# Mutational analysis of a nanobody against an isochorismatase family protein

The target was a putative isochorismatase family protein from an uncultured archaeon.

Target sequence: MKKAIIVADMLNDFVTGRLGSVRAQKIVPNIANLIKKARKQGIPIIYLRDVHTPTDREMKIWGEHAMKGTKGSEIIPELKPESADIVIEKRWYGGFPNTGLPEILKKMGIDTLIFTGVSTDICIQNDVAFAYFSGFDTIVLRDSTASIDEEAHEYALKYMKNIYGTEITTSDRVL

Starting nanobody sequence: DVQLQASGGGSVQAGGSLRLSCVASQNVSDFSLVGWYRQVPGSQRERVALIYGGRIRYAGSVEGRFTISRDNAKNSIYLQMNNLKPEDSAVYYCRAERVAEYWGQGTQVTVSS

Predicted structure:
């Protein structure tokens, strides 16, 4: 079993900016502690980073957010990637479509993905779906994922467990 | 430091209507999320309606009967409650957030059979 940590969309716009929330802020310490521990164990850290242009389809739904070249699209300072970490830019609710992510995971021999970040019911749920379809085992950390809506968060966790066999656990148990 | 003042609660017979208002001490357009929650004694606060990123979400139990709206010129958030039922009786709290979360003090809604 070879694991990688996914840190999805912990960007200024999604934590404190236009689409920020207290729930997104509350998971930051848990993710920070997890990735520090994971690095000491040689577990790869992979960041998924929304980077949009004005013509992206999401603009009609959410308005401008995480725009290329803006602070809104930058990973928050508290979780700043280190040189050995991998950063994947994406334009969709997930990091698999039209990115290098599937190829990188295959080359590294990764078979299990541990998901953290935002939003549980949007990007996390879609990434878990793609990972499942691609043959990966999936783990989602309930204390290291968040949604703007607590009910949606819990429903998404239940959905992923029931539909994809996703392991739901916590940042202090997973490593 | 943001202050939210909720008003508009009261007693009404089942089938009636009420409109809740929440006035913020600063621009409501500055928040990523504004909304209404409700609480019955002995229970956790539950989401009634939210505006987030220009999108609206409702609790299933109120969809079609309640309407959330925002008036940026008046720094106000509203909840229009139609076809009220006894199970809608609760203290209603407005919420606003971005970096920090802020809550109004609550306004009581009582719906009699």
């Amino acid at each position: 079993m070879k694991k990688a940590i996914i840190v999805a969309d912990m960007l200024n716009d999604f934590v404190t900016g236009r689409l920020g929330s207290v729930r997104a802020q509350k998971i930051v310490p848990n993710i920070a502690n997890l990735i520090k521990k994971a690095r000491k164990q040689g577990i790869p850290i992979i960041y998924l980073r929304d980077v949009h242009t004005p013509t992206d389809r999401e603009m009609k739904i959410w308005g401008e957010h995480a725009m290329k070249g803006t602070k809104g699209s930058e990973i928050i300072p508290e979780l700043k990637p280190e040189s050995a970490d991998i950063v994947i830019e994406k334009r969709w609710y997930g990091g698999f479509p039209n990115t290098g992510l599937p190829e990188i995971l295959k080359k590294m021999g990764i078979d299990t993905l541990i998901f953290t970040g935002v939003s549980t019911d949007i990007c996390i749920q879609n990434d878990v779906a793609f990972a499942y379809f691609s043959g990966f085992d999936t783990i989602v950390l309930r204390d290291s994922t968040a949604s703007i809506d607590e009910e949606a968060h819990e429903y998404a966790l239940k959905y992923m467990k029931n539909i994809y066999g996703t392991e739901i656990t916590t940042s202090d148990r997973v490593l | 430091d943001v202050q939210l003042q909720a008003s508009g609660g009261g007693s009404v017979q089942a089938g009636g209507s009420l409109r809740l208002s929440c006035v913020a001490s600063q621009n409501v357009s500055d928040f990523s999320l504004v909304g209404w929650y409700r609480q019955v004694p002995g229970s956790q606060r539950e989401r009634v309606a939210l505006i987030y990123g220009g999108r609206i979400r409702y609790a299933g139990s109120v969809e079609g009967r309640f309407t959330i709206s925002r008036d940026n010129a008046k720094n106000s958030i509203y909840l229009q409650m139609n076809n009220l039922k006894p199970e809608d009786s609760a203290v209603y709290y407005c919420r606003a957030e971005r970096v920090a979360e802020y809550w109004g003090q609550g306004t009581q809604v009582t719906v009699s059979s």

Every structure and binding effect described here was a computational prediction, not a measurement.

## 1. Arg57Gly

Introduced into the starting design, which was the first baseline, Arg57Gly impaired predicted binding. Arg57, in the binder's CDR2 (numbering is sequential along each chain), had formed salt bridges with target Asp121 and Asp149 and rested against target Ile148. Glycine held no stable contact, and binder Arg47 stopped packing against target Asp149. This acidic patch probably needed a long, positively charged partner, and Arg57 was retained.

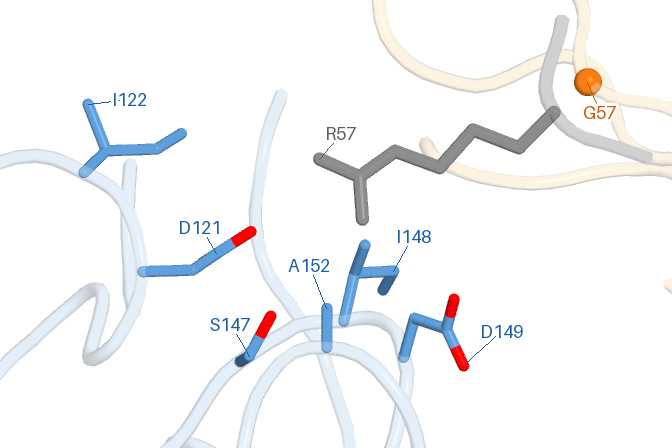
Arg57Gly, with the old side chain in gray, the new residue in orange and target residues, including Asp121, Ile148 and Asp149, in blue. The close-ups each come from a single predicted structure, whose polar contacts are dashed; some don't hold up in repeat predictions, and the text doesn't count them.

## 2. Gly53Lys

The result of Gly53Lys was much poorer predicted binding. Gly53, in CDR2, had only grazed target Arg18, Leu19, Ile61 and Trp62. The lysine variant could not be placed reliably, so no contacts explained the loss. A long side chain may have lacked room there, or the loop may have needed glycine's backbone flexibility.

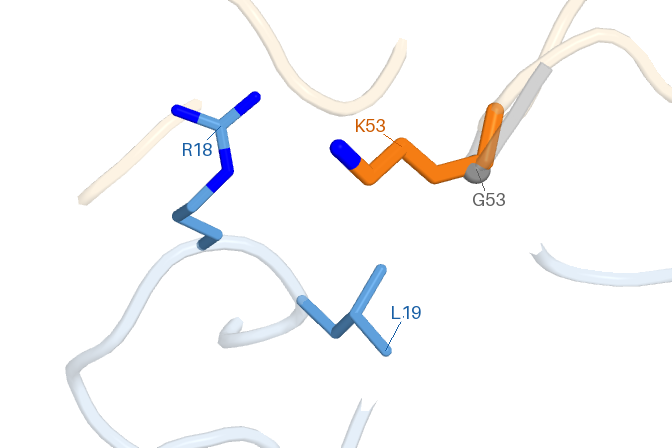
Gly53Lys beside target Arg18 and Leu19.

## 3. Glu97Leu

With Glu97Leu, predicted binding moved sharply downward. Glu97, in CDR3, had lain against target Ser21 and Val22, hydrogen bonded to the Val22 backbone and formed a salt bridge with target Arg23. No dependable complex emerged with leucine, plausibly because a hydrocarbon side chain could supply neither polar interaction.

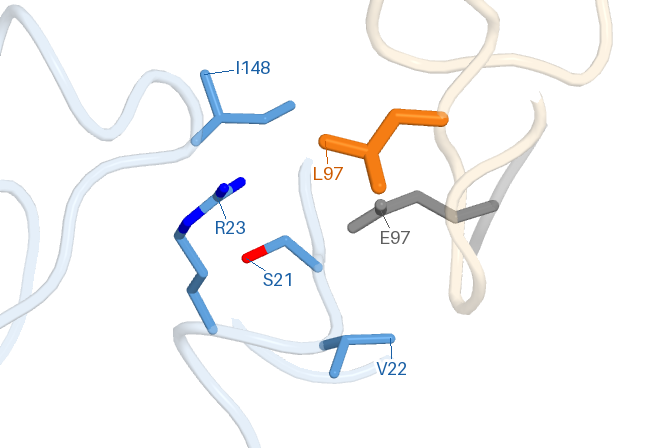
Glu97Leu with target Ser21, Val22, Arg23 and Ile148.

## 4. Arg98Ser

When Arg98Ser was introduced, modelled binding weakened. Arg98, in CDR3, had packed against target Gly17 and hydrogen bonded to that residue's backbone, while its own backbone bonded to target Gln25. Serine merely brushed target Ser21, Val22 and Gln25. Binder Val99 also lost its bond to target Gln25, and binder Arg47 its packing against target Asp149. The arginine appeared to help seat the loop, and the baseline stood.

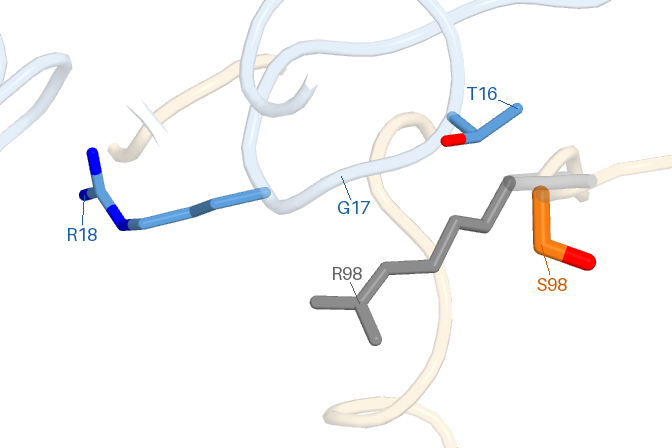
Arg98Ser near target Thr16, Gly17 and Arg18.

## 5. Glu97Asp

Substituted into the baseline, Glu97Asp strengthened predicted binding. Aspartate preserved the packing against target Ser21 and Val22 and the bond to the Val22 backbone, but gave up the salt bridge with target Arg23. Binder Arg95 gained a hydrogen bond to the backbone of target Ile148, and binder Arg98 exchanged its bond to target Gly17 for a backbone-to-backbone bond with target Ser21. The shorter acid may have let CDR3 settle closer, outweighing the lost salt bridge. The mutation was carried forward.

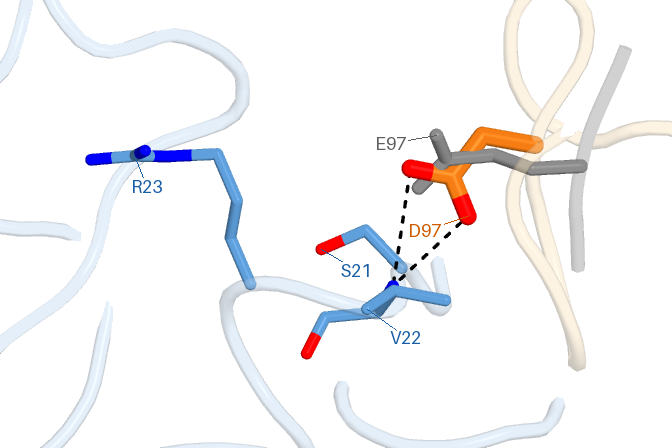
Glu97Asp alongside target Ser21, Val22 and Arg23.

## 6. Ser32Asp

The outcome of Ser32Asp was far weaker computed binding. Ser32, in CDR1, had sat against target Leu19 and hydrogen bonded to the backbone of target Gly20. The variant had no reliable bound arrangement. Aspartate is larger, charged and unable to donate a hydrogen bond as serine does, and any of these differences could have mattered.

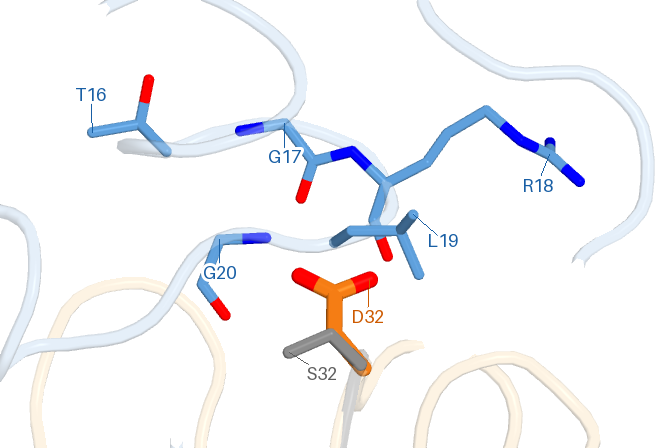
Ser32Asp, superimposed on the earlier design's pose, with target residues Thr16 to Gly20.

## 7. Val99Thr

With Val99Thr, predicted binding moved in neither direction appreciably. Val99, in CDR3, had bonded through its backbone to target Gln25. Threonine instead lay against target Thr16, while binder Arg57 lost its packing against target Ile148. The two side chains are similar in size and branching, and the changes apparently balanced. The baseline kept valine.

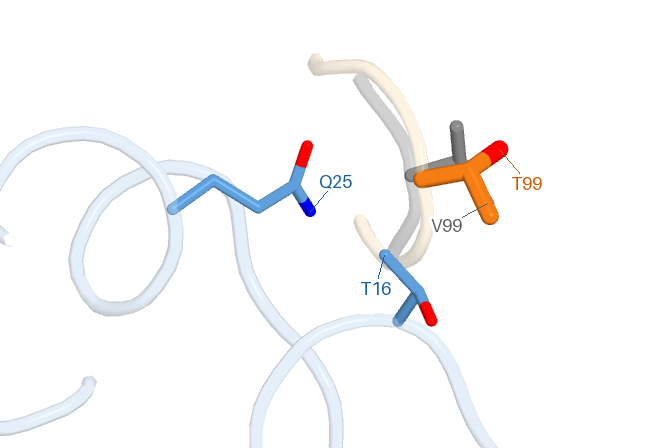
Val99Thr with target Thr16 and Gln25.

## 8. Leu33Met

When Leu33Met was introduced, predicted binding improved. Both side chains at this CDR1 position packed against target Ile148, and the differences lay elsewhere. In the binder's framework, Tyr37 gained a hydrogen bond to target Glu150, and the Arg47 backbone gained one to target Glu151. Binder Arg57 shifted its packing from target Ile148 to Asp149, and binder Arg95 lost its bond to the Ile148 backbone. Flexible, unbranched methionine may have allowed a better fit along this acidic stretch. The variant became the baseline.

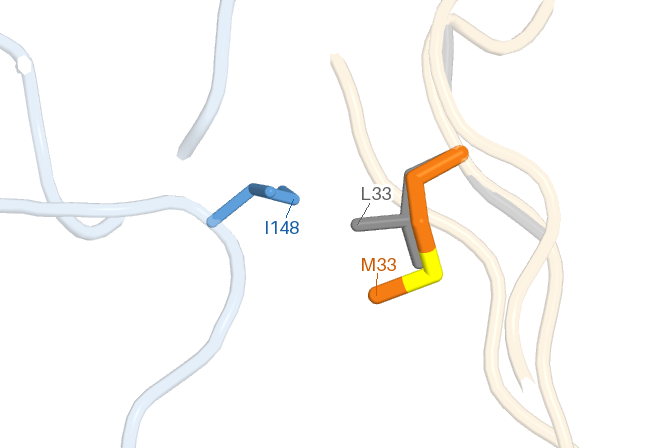
Leu33Met beside target Ile148.

## 9. Met33Phe

Placed in the baseline, Met33Phe reduced modelled binding. Phenylalanine still met target Ile148, but target Glu150 lost its hydrogen bond with binder Tyr37 and its salt bridge with binder Arg95. Binder Arg57 also ceased to pack against target Asp149. The rigid ring probably held the neighbouring surfaces apart, and methionine was retained.

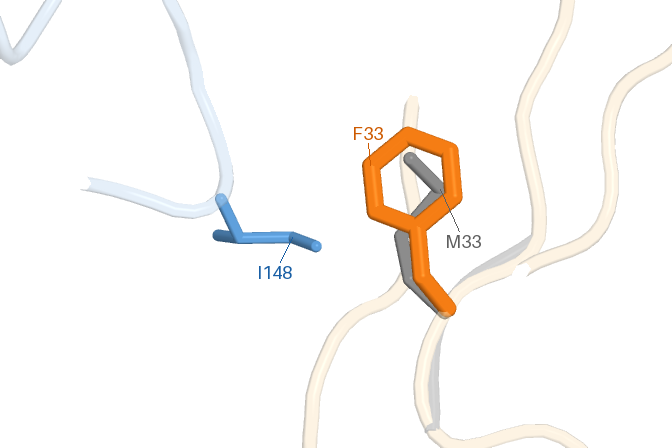
Met33Phe beside target Ile148.

## 10. Arg98Ser

The result of Arg98Ser, now on the Leu33Met + Glu97Asp baseline, was poorer predicted binding. Serine kept the backbone-mediated bonds to target Ser21 and Gln25, but lacked arginine's hydrogen bond to the backbone of target Thr16 and its packing against target Gly17. Together with trial 4, this suggested that the long side chain contributed in its own right.

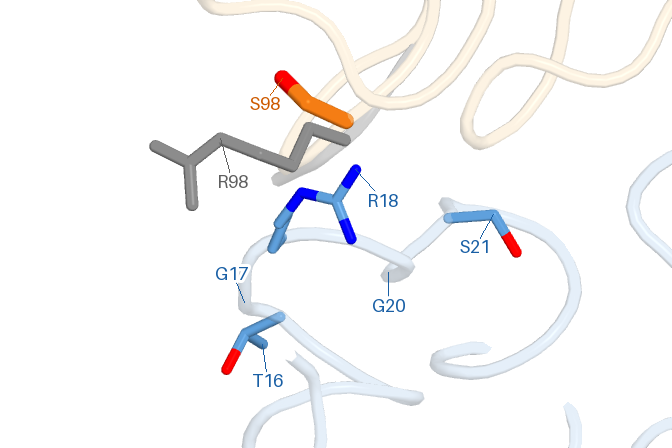
Arg98Ser among target Thr16, Gly17, Arg18, Gly20 and Ser21.

## 11. Asp97Ser

With Asp97Ser, computed binding shifted downward. In this baseline, binder Asp97 had fitted against target Ser21, Val22 and Ile148 and bonded to the Val22 backbone. Serine made only glancing contact with the first two. A small hydroxyl side chain seemed unable to replace the carboxylate's reach and hydrogen bonding.

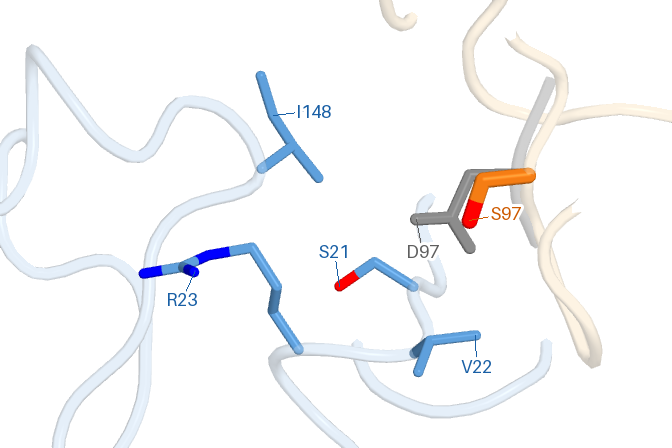
Asp97Ser with target Ser21, Val22, Arg23 and Ile148.

## 12. Asp97Leu

When Asp97Leu was introduced, predicted binding weakened greatly. Leucine still packed against target Ser21 and Ile148, but lost the packing and hydrogen bond with target Val22. The disruption spread along CDR3: binder Arg98 and Val99 lost their backbone bonds to target Ser21 and Gln25, respectively, and binder Glu101 no longer rested on target Val22. Since leucine roughly resembles aspartate in shape, the missing carboxylate was the likely cause, consistent with trial 3.

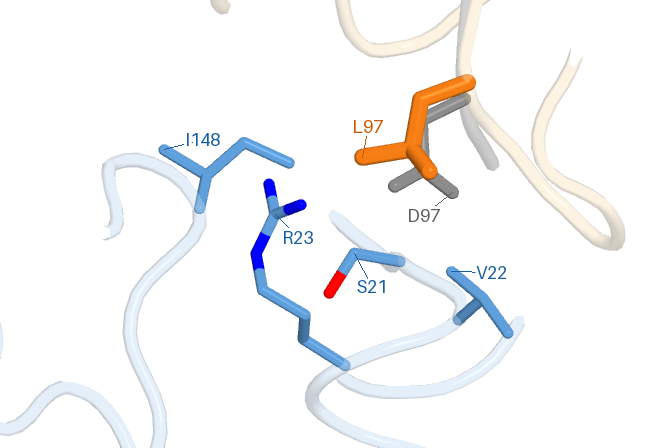
Asp97Leu near target Ser21, Val22, Arg23 and Ile148.

## 13. Tyr52Arg

Substituted into the baseline, Tyr52Arg severely impaired predicted binding. Tyr52, in CDR2, had nestled among target Leu19, Trp62 and Ile148 while hydrogen bonding to the Leu19 backbone. The arginine variant yielded no trustworthy model of the complex. Despite the target's nearby acidic residues, a flexible cation presumably could not stand in for an aromatic ring at this hydrophobic site.

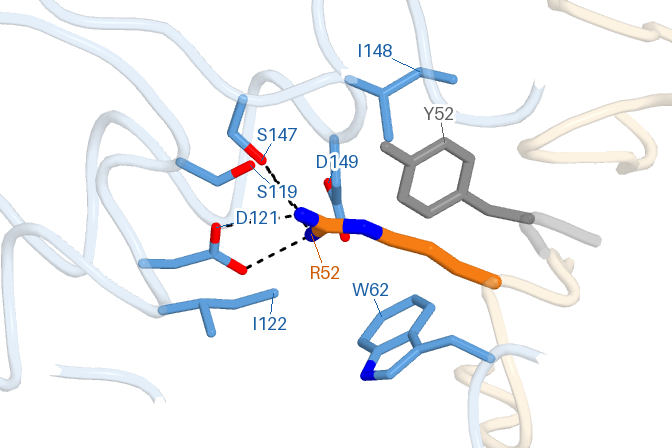
Tyr52Arg with target Trp62, Asp121, Ile122, Ile148 and Asp149.

## 14. Val99Ala

The outcome of Val99Ala was weaker modelled binding. In this baseline, binder Val99 had both packed against target Thr16 and bonded through its backbone to target Gln25. Alanine kept only the bond. As threonine had been tolerated in trial 7, the position appeared to need enough bulk to reach target Thr16.

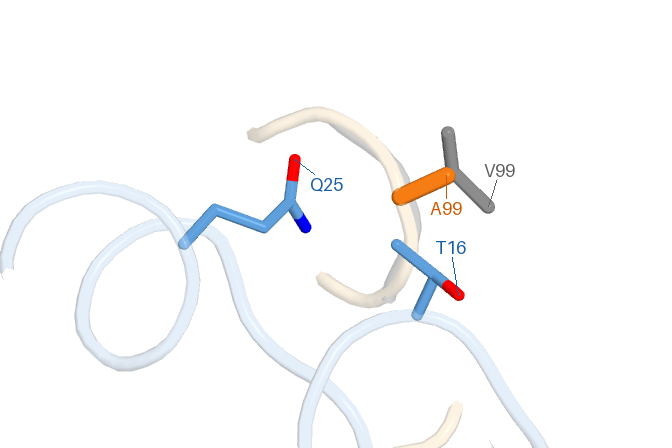
Val99Ala alongside target Thr16 and Gln25.

## 15. Gly53Asp

With Gly53Asp, predicted binding fell steeply. Where glycine had scarcely met the target, aspartate formed a salt bridge with target Arg18 and packed against target Leu19, although binder Arg47 lost its backbone bond to target Glu151. These contacts did not account for so large a decline, which may have reflected crowding or loop strain.

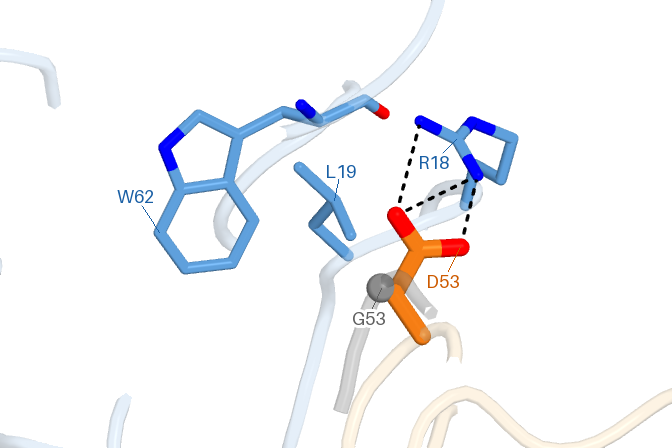
Gly53Asp with target Arg18, Leu19 and Trp62.

## 16. Gly53Arg

When Gly53Arg was introduced, computed binding became far weaker. Unlike glycine, arginine packed against target Phe14, Leu19 and Trp62. Binder Arg47 gained packing against target Glu151, while binder Val99 lost its packing against target Thr16. Again the contacts did not explain the loss. Both charges had fared badly here, which pointed to a need for glycine's small size or flexibility, and the baseline was unchanged.

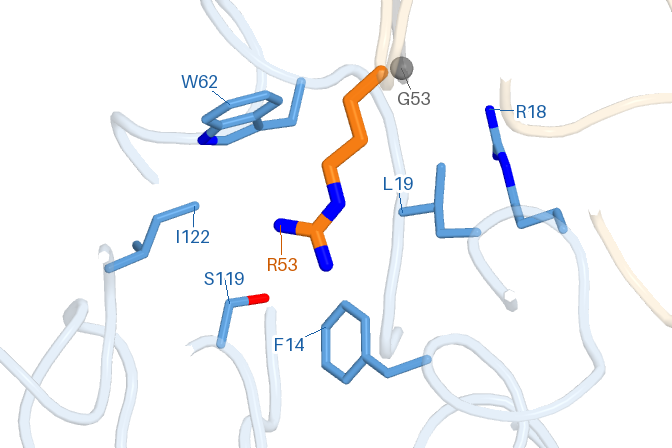
Gly53Arg among target Phe14, Arg18, Leu19 and Trp62.

## The final design and the target's preferences

The best design was Leu33Met + Glu97Asp. It had a confidently modelled interface and was predicted to bind far better than the starting nanobody.

Final sequence: DVQLQASGGGSVQAGGSLRLSCVASQNVSDFSMVGWYRQVPGSQRERVALIYGGRIRYAGSVEGRFTISRDNAKNSIYLQMNNLKPEDSAVYYCRADRVAEYWGQGTQVTVSS

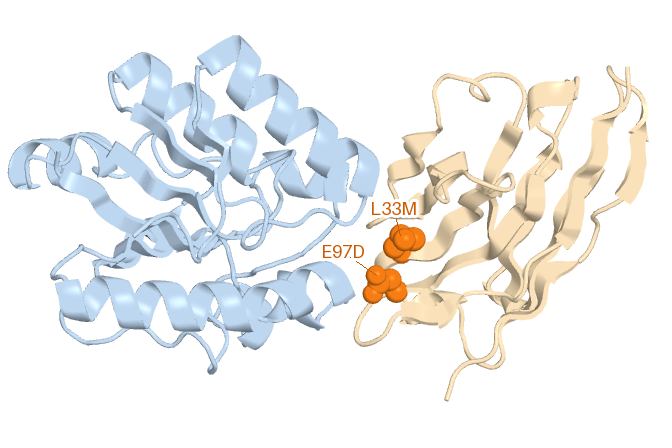
The final complex, with the target in pale blue, the binder in pale orange and the side chains changed by Leu33Met + Glu97Asp as orange spheres.

The predictions favored a binder that followed the target from Thr16 to Gln25, hydrogen bonding largely to its backbone. On the binder, this called for a small hydroxyl side chain at position 32, a carboxylate at 97 (aspartate over glutamate), a long arginine at 98, and valine or the similarly sized threonine at 99.

Against the target's hydrophobic residues, they favored aromatic binder Tyr52 among target Leu19, Trp62 and Ile148, and flexible binder Met33, over leucine or phenylalanine, beside Ile148. The acidic patch of target Asp121 and Asp149 suited the positive charge of binder Arg57. Binder Tyr37, Arg47 and Arg95 added polar contacts with target Asp149 to Glu151, although these binder positions were never mutated.

The changes to avoid, according to the predictions, were above all charged side chains in place of binder Gly53, aspartate at 32, arginine at 52 and leucine at 97. Smaller but clear predicted losses followed from phenylalanine at 33 and from very small residues at 57, 97, 98 or 99. Additional contacts alone did not ensure better predicted binding, and both gains came from conservative mutations that appeared to improve the fit of the surrounding interface.